# Reading a minibinder interface on a BrnT family toxin

The binder covers a mixed surface on a BrnT family toxin from Planktothricoides: the N-terminal residues, a short helix leading into a proline-containing loop, some polar and acidic strand residues, and the C-terminal tail. It is a 92-residue minibinder that docks mainly through its second and third helices. All structures and binding effects here are computed predictions, not laboratory measurements.

Target sequence: MQLRFEWHEEKAENNLKKHGISFEEAKTVFNDPLSITIADSQHSDNEDRYIDIGRSSQGQLLVVVYTERQANIRIISCRKATKTERKIYEQS

Starting binder: DEELDFDFDDDDDSDDDDDDDLASTIRKLLKRALYLYKKLGSKFGSLKFQNFLTTAYELVKQHGNPSKYLKRIEKKLKYYLKVFEKMAKKLQ

Folding the sequences together gives this model.
Amino acid sequence: MQLRFEWHEEKAENNLKKHGISFEEAKTVFNDPLSITIADSQHSDNEDRYIDIGRSSQGQLLVVVYTERQANIRIISCRKATKTERKIYEQS
Amino acid sequence: DEELDFDFDDDDDSDDDDDDDLASTIRKLLKRALYLYKKLGSKFGSLKFQNFLTTAYELVKQHGNPSKYLKRIEKKLKYYLKVFEKMAKKLQ
């Protein structure tokens, strides 16, 4: 079974301009079995959201913010991991 | 979508396996996790657990993985197994 992804195209375009990372690349982080998932409990929008730190298919270590919708993963944003976040990923 | 299925060749401690004990342990854990998933998880829809099983299987199917990666996979797999065993108990 393959994960299904969704996103708003406007958010994807803005994310690419801001951070240089496409959502097409971000979704490949979910193929990293070494990825780390963190629940973002500070989110107050009535939707649980999560943060994954993992490697993309292009070898970049990314931080991907997303929600789970029963059948889909909805990508909200993504960016390159910081040095601190890379250490967390490597020590996991 | 076709159901998850794991097919491992039996790797005995033949001639020159390096991390055979750890990889063998992980393969046994993956088989156990798949069994529990087929009984319980597919109806309770952990998309990330299903994806983790698939991606971990593909990684472990290949030989020569660094032991640090295999240990991280084992740790993550044991965590999911504990979660699934608790779910199975609640449904009983």
């Amino acid at each position: 079974m393959q994960l299904r992804f969704e996103w708003h195209e406007e958010k994807a375009e803005n994310n690419l301009k801001k951070h240089g990372i496409s959502f097409e690349e971000a979704k490949t982080v979910f193929n990293d079995p070494l990825s780390i998932t963190i629940a973002d409990s500070q989110h107050s929008d009535n939707e649980d959201r999560y943060i994954d730190i993992g490697r993309s298919s292009q070898g970049q270590l990314l931080v991907v913010v997303y929600t789970e919708r029963q059948a889909n993963i909805r990508i909200i944003s993504c960016r390159k991991a910081t040095k601190t976040e890379r250490k967390i990923y490597e020590q996991s | 979508d076709e159901e998850l299925d794991f097919d491992f060749d039996d790797d005995d401690d033949s001639d020159d396996d390096d991390d055979d004990d750890l990889a063998s342990t992980i393969r046994k854990l993956l088989k156990r996790a798949l069994y529990l998933y087929k009984k319980l998880g597919s109806k309770f829809g952990s998309l990330k657990f299903q994806n983790f099983l698939t991606t971990a299987y593909e990684l472990v199917k290949q030989h020569g993985n660094p032991s640090k990666y295999l240990k991280r996979i084992e740790k993550k797999l044991k965590y999911y197994l504990k979660v699934f065993e608790k779910m199975a108990k609640k449904l009983q």

Each step is compared with the working design, meaning the best so far.

## 1. Q50L

The binder's Gln50, in helix 2, rests against the target's Met1. In silico, Q50L improves affinity over the starting design, and it becomes the working design.

Leu50 only grazes Met1, so the contacts don't explain the gain. Leucine's good helix propensity may help.

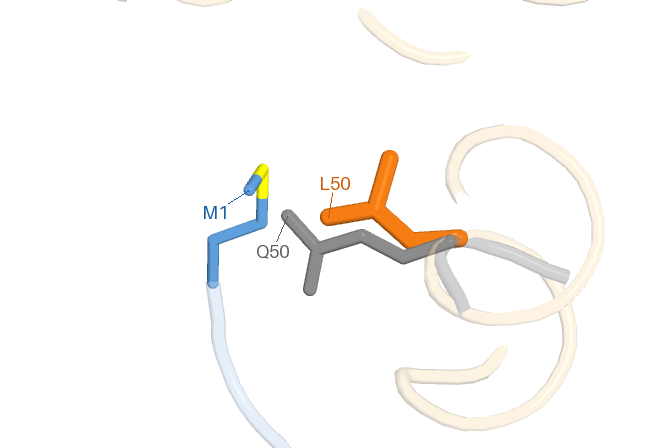
Q50L near the target's Met1, with the old side chain gray, the new one orange and target residues blue. The close-ups each come from a single predicted structure, whose polar contacts are dashed; the discussion ignores those that don't recur across predictions.

## 2. G45T, T55N, Y69T

On the binder, loop residue Gly45 has no lasting target contact, Thr55 in helix 2 lies against the target's Asn31 and Pro33, and Tyr69 in helix 3 against its Leu34. This variant's predicted binding is far stronger than the working design's, so all three substitutions stay.

Asn55 and Thr69 keep the same partners, and Thr45 remains off the interface. The binder's Arg72 adds a hydrogen bond to the target's Ser92, while its Leu47 leaves the target's Ala71. A smaller residue at 69 might let Arg72 settle better, but no substitution can be credited alone.

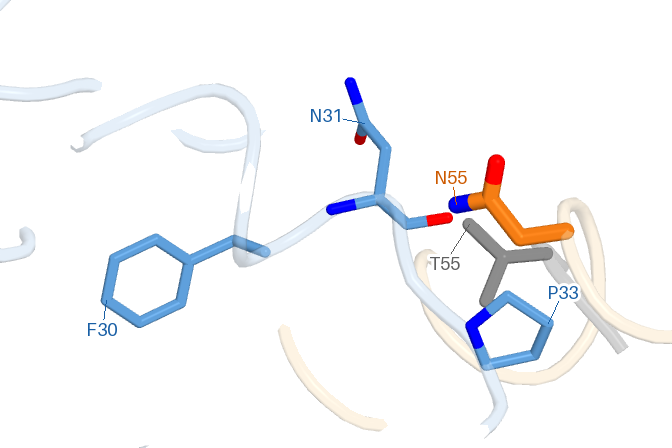
T55N with the target's Phe30, Asn31 and Pro33.

## 3. D21S, K48R, K76R, L81K

The binder's Lys48, in helix 2, touches the target's Phe30, hydrogen-bonds to Thr37 and Tyr66, and forms a salt bridge with Asp52. Binder Lys76, in helix 3, hydrogen-bonds to the target backbone at Pro33 and Ser35. Asp21 (helix 1) and Leu81 (helix 3) have no persistent target partners. The variant is computationally judged a far worse binder and is dropped.

No reliable docking emerges. Both arginines preserve charge but change reach and hydrogen-bond geometry, and L81K could weaken the binder's own packing. The cause is unresolved.

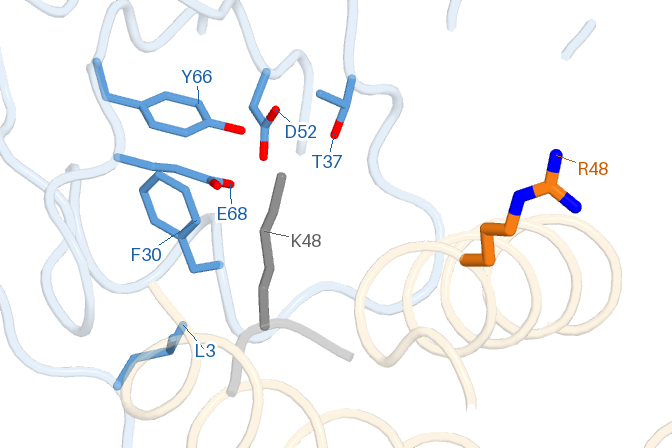
K48R, with the variant laid onto the earlier design's pose, near the target's Thr37, Asp52, Tyr66 and Glu68.

## 4. K43P, K48R, Y80A

The binder's Lys48, partner of the target's Asp52, changes alongside loop residue Lys43 and helix 3 residue Tyr80, neither in steady target contact. Should these be adopted, the target is predicted to be held far more weakly, so the working design stands.

The pose is again uncertain. K48R is shared with step 3, but that doesn't establish blame: proline restricts the loop, and alanine removes a ring that may support the fold.

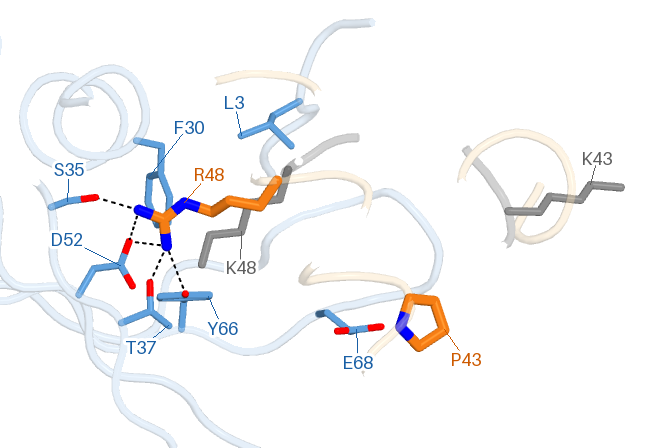
K48R and K43P, with target residues including Phe30, Asp52, Tyr66 and Glu68.

## 5. F52L, A56G, L59I, K76P

Along binder helix 2, Phe52 and Leu59 press on the target's Pro33 and Ala56 brushes it, while Lys76 in helix 3 bonds to that loop's backbone. In silico, affinity declines steeply, and the set is discarded.

There is no trustworthy pose to inspect. Proline cannot supply lysine's hydrogen bonds, and both it and glycine tend to destabilize helices, so several causes are plausible.

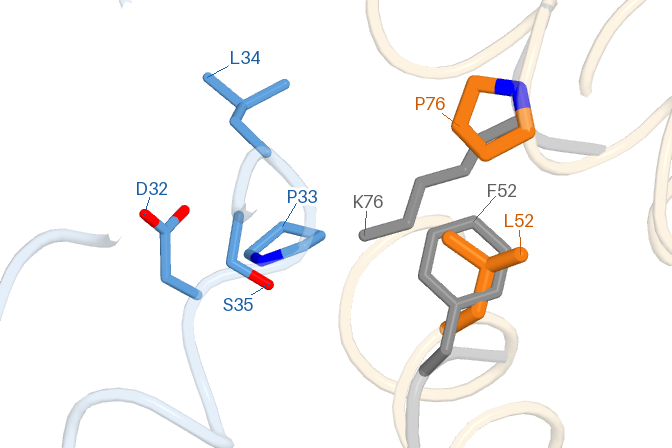
K76P and F52L, with the variant laid onto the earlier design's pose, near the target's Pro33, Leu34 and Ser35.

## 6. K48F, F52M, A56L, R72F

The binder's Lys48 pairs with the target's Asp52, and its Phe52 and Ala56 face Pro33. Binder Arg72 lies against the target's Leu34 and Ser92 and hydrogen-bonds to Leu34, Tyr89 and Ser92. Modelled binding is far weaker than the working design's, and nothing is kept.

The variant finds no dependable placement. Phenylalanine offers neither charge nor side-chain hydrogen bonds, so losing the polar links at 48 and 72 is a likely contributor.

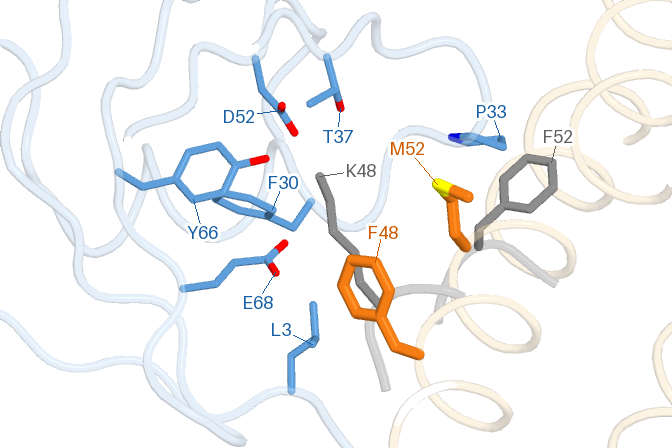
K48F and F52M, with the variant laid onto the earlier design's pose, near the target's Phe30, Pro33, Asp52 and Tyr66.

## 7. Y79E

Tyr79, in binder helix 3, has no regular contact with the target. Compared with the working design, Y79E is predicted to bind worse, so tyrosine stays.

Glu79 makes no steady contact either, yet the interface shifts. Binder Asn55 gains a hydrogen bond to the backbone of the target's Phe30, but Leu47 loses the target's Met1, Leu59 its Pro33, and Lys68 a bond to its Glu90 backbone. The ring may help position the binder's helices.

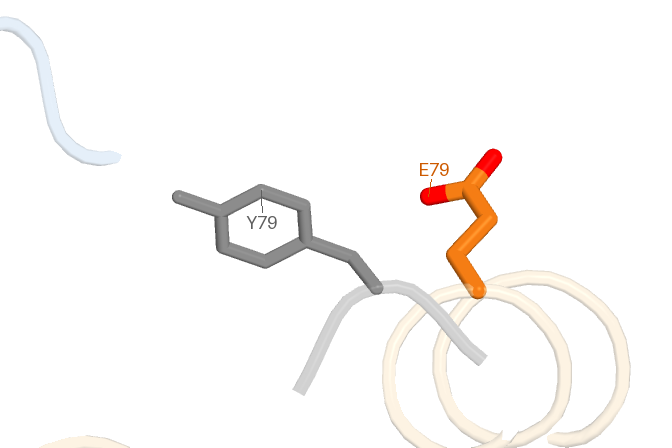
Y79E, with no target residue close enough to be drawn.

## 8. A56P

The binder's Ala56, in helix 2, only skims the target's Pro33. Should A56P be adopted, the predicted hold on the target becomes far weaker, so it is rejected.

No convincing pose remains, and here one substitution is responsible. Proline lacks the backbone NH a helix needs, and probably distorts the segment presenting binder residues 52, 55 and 59 to Pro33.

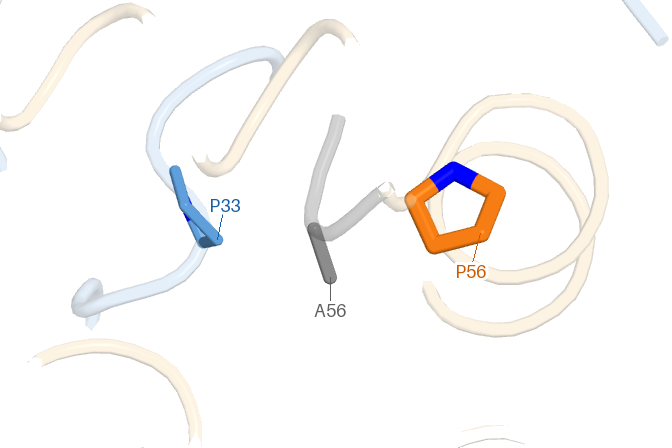
A56P beside the target's Pro33.

## 9. K48F, F52M, L59F, I73F

Binder Lys48 bonds to the target's Thr37, Asp52 and Tyr66. Binder Phe52, Leu59 and Ile73 surround the target's Pro33, with Ile73, from helix 3, also reaching Leu34. In silico, affinity falls far below the working design's, and the variant is set aside.

Its docking is unresolved. As in step 6, K48F removes a salt bridge and F52M a ring from beside Pro33. New rings at 59 and 73 may also crowd the loop.

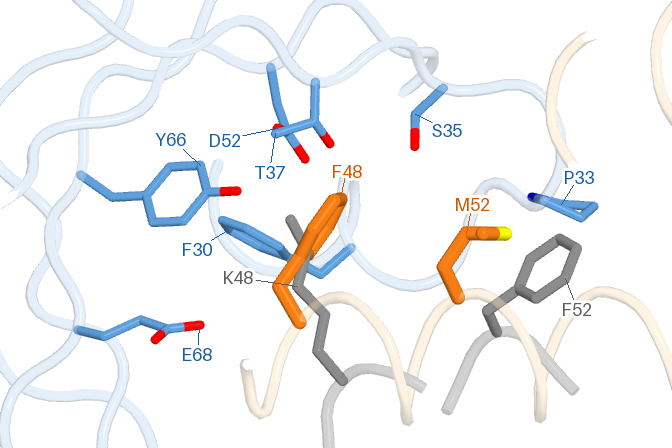
K48F and F52M, with target residues including Phe30, Pro33, Asp52 and Tyr66.

## 10. L4F, K48R, L59M, I73L

Leu4, in the binder's N-terminal loop, has no steady target partner. Lys48 holds the target's Phe30, Thr37, Asp52 and Tyr66, while Leu59 meets its Pro33 and Ile73 both Pro33 and Leu34. Predicted binding is stronger, making this the new working design.

Arg48 forms salt bridges with both Asp52 and Glu68 of the target, keeps Tyr66 and Phe30, and adds Leu3, though the Thr37 bond goes. Its broad guanidinium group seems suited to spanning the acidic pair. Phe4 reaches the target's Met1, Met59 keeps Pro33, and Leu73 keeps only Leu34. Elsewhere, binder Leu47 gains contact with the target's Leu3 and Arg72 with its Tyr89, while Thr69 loses Leu34 and Lys68 its Glu90 bond.

The credit cannot be divided, but K48R is evidently compatible with this site in the models. Its companions probably mattered in steps 3 and 4.

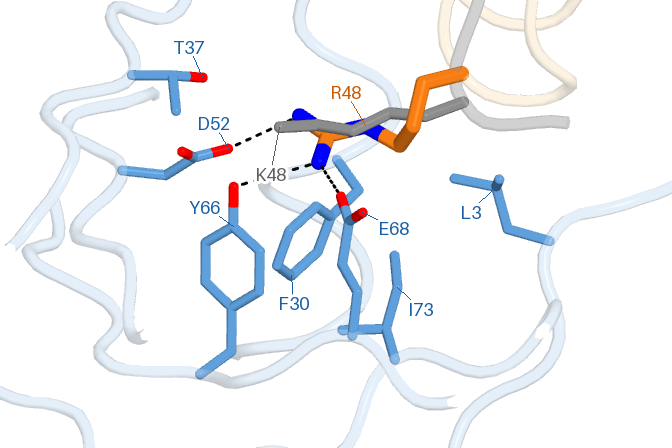
K48R among the target's Leu3, Phe30, Asp52, Tyr66 and Glu68.

## 11. N51Q, N55L, R72Y

Binder Asn51, in helix 2, touches the target's Leu3 and hydrogen-bonds to its Asn31 and the Phe30 backbone. Asn55 sits against the target's Asn31 and Pro33, and Arg72 links its Leu34, Tyr89 and Ser92. Computed binding is judged far worse, so the working design is unchanged.

No credible pose is found. Glutamine may overreach Asn51's partners, leucine removes a polar group, and tyrosine is unlikely to reproduce arginine's bonds to the target's tail.

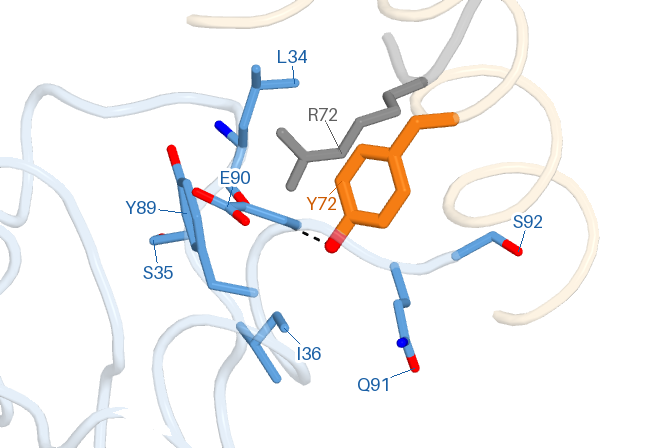
R72Y near the target's Leu34, Tyr89 and Ser92.

## 12. F44L

Phe44 sits in the binder loop before helix 2, without sustained target contact. Should F44L be adopted, the target is expected to be held more weakly, so phenylalanine remains.

Leu44 is also off the interface, and the contacts offer no explanation. The larger ring may brace the loop.

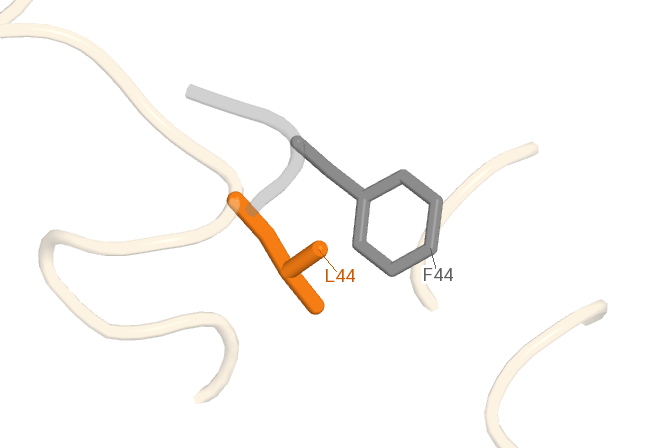
F44L, with no target residue near enough to be shown.

## 13. G41D

Gly41, in the same binder loop, has no stable target partner. In silico, G41D lowers affinity and is not carried forward.

Asp41 makes no steady contact. Binder Arg48 picks up a hydrogen bond to the target's Thr37 and packing with its Glu68, but Asn51 loses its bond to the target's Asn31. The loop may need a backbone conformation that glycine adopts more easily.

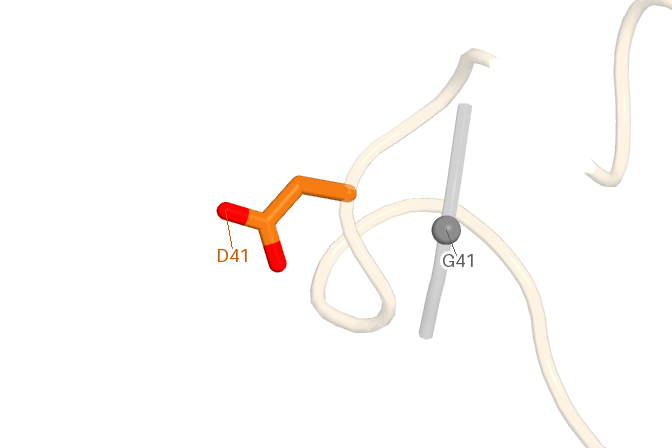
G41D, with no target residue within drawing range.

## 14. N51M, L73I, K76R

Binder Asn51 bonds to the target's Phe30 and Asn31, Leu73 leans on its Leu34, and Lys76 bonds to its Pro33 and Ser35 backbone. Modelled binding is far weaker than the working design's, and all three are dropped.

The placement is unreliable. L73I restores a residue that earlier working designs tolerated, which points tentatively to the others. Methionine cannot replace Asn51's amide bonds, and K76R also accompanied the predicted loss in step 3.

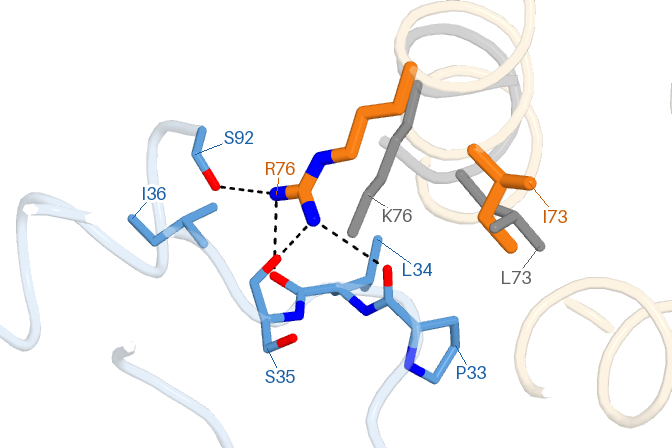
K76R and L73I near the target's Pro33, Leu34 and Ser35.

## 15. E3R

Glu3, in the binder's N-terminal loop, makes glancing contact with the target's Met1. Set against the working design, E3R is predicted to bind worse and is left out.

Arg3 has no steady partner, while binder Leu47 regains the target's Ala71. These small changes don't explain the decline, though reversing the charge might shift the acidic N-terminal segment.

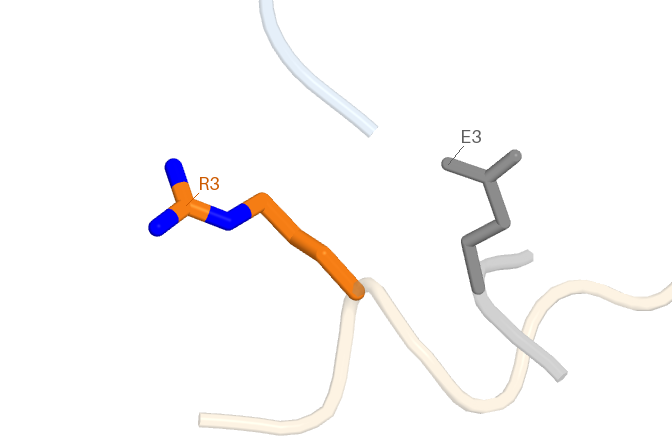
E3R, with the old binder laid onto the new pose and no target residue close enough to be drawn.

## 16. F4K, K68W, R72Y

Binder Phe4 rests on the target's Met1, Lys68 in helix 3 just reaches its Glu90, and Arg72 engages its Leu34, Tyr89 and Ser92. Should these be adopted, the predicted grip is far weaker, so the working design stays.

No pose can be trusted. R72Y recurs from step 11, again suggesting that arginine's hydrogen bonds matter, although losing the ring at 4 or adding bulk at 68 could contribute.

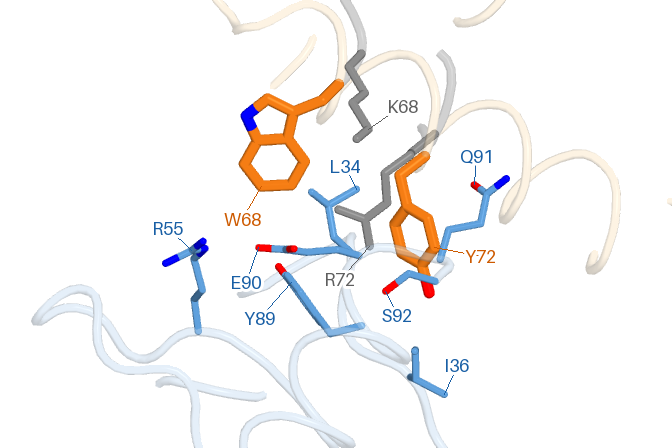
R72Y and K68W near the target's Leu34, Tyr89, Glu90 and Ser92.

## The final design and what the target wants

The best design comes from step 10 and carries L4F, G45T, K48R, Q50L, T55N, L59M, Y69T and I73L. It is predicted to bind far better than the start, with a confidently modelled interface.

Final binder: DEEFDFDFDDDDDSDDDDDDDLASTIRKLLKRALYLYKKLGSKFTSLRFLNFLTNAYEMVKQHGNPSKTLKRLEKKLKYYLKVFEKMAKKLQ

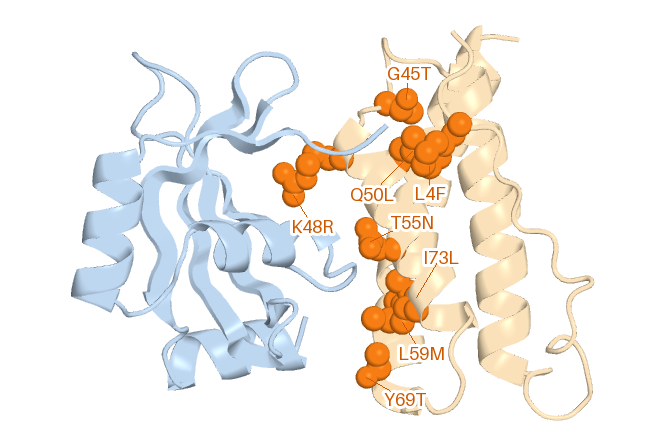
The final complex, with the target pale blue, the binder pale orange and side chains that differ from the start as orange spheres.

The predictions favor a positive side chain at binder position 48, where arginine spans the target's Asp52 and Glu68 and bonds to Tyr66. They also favor keeping Asn51 for the target's Phe30 backbone and Asn31, Arg72 for its C-terminal tail, and Lys76 for its Pro33 and Ser35 backbone. Every variant replacing one of those last three is predicted to bind far worse, although each carries other substitutions too.

Around these polar links, the models favor nonpolar cover: binder Phe4 and Leu47 on the target's N-terminus, Phe52 and Met59 on Pro33 with the small polar Asn55 alongside, and Leu73 on Leu34. Leucine is preferred to glutamine at 50.

The predictions argue against proline at 56 and, less directly, against aromatic replacements at 48 or 72. They also favor leaving the binder's Glu3, Gly41, Phe44 and Tyr79 in place, since the single substitution tried at each lowers predicted affinity despite little or no contact with the target.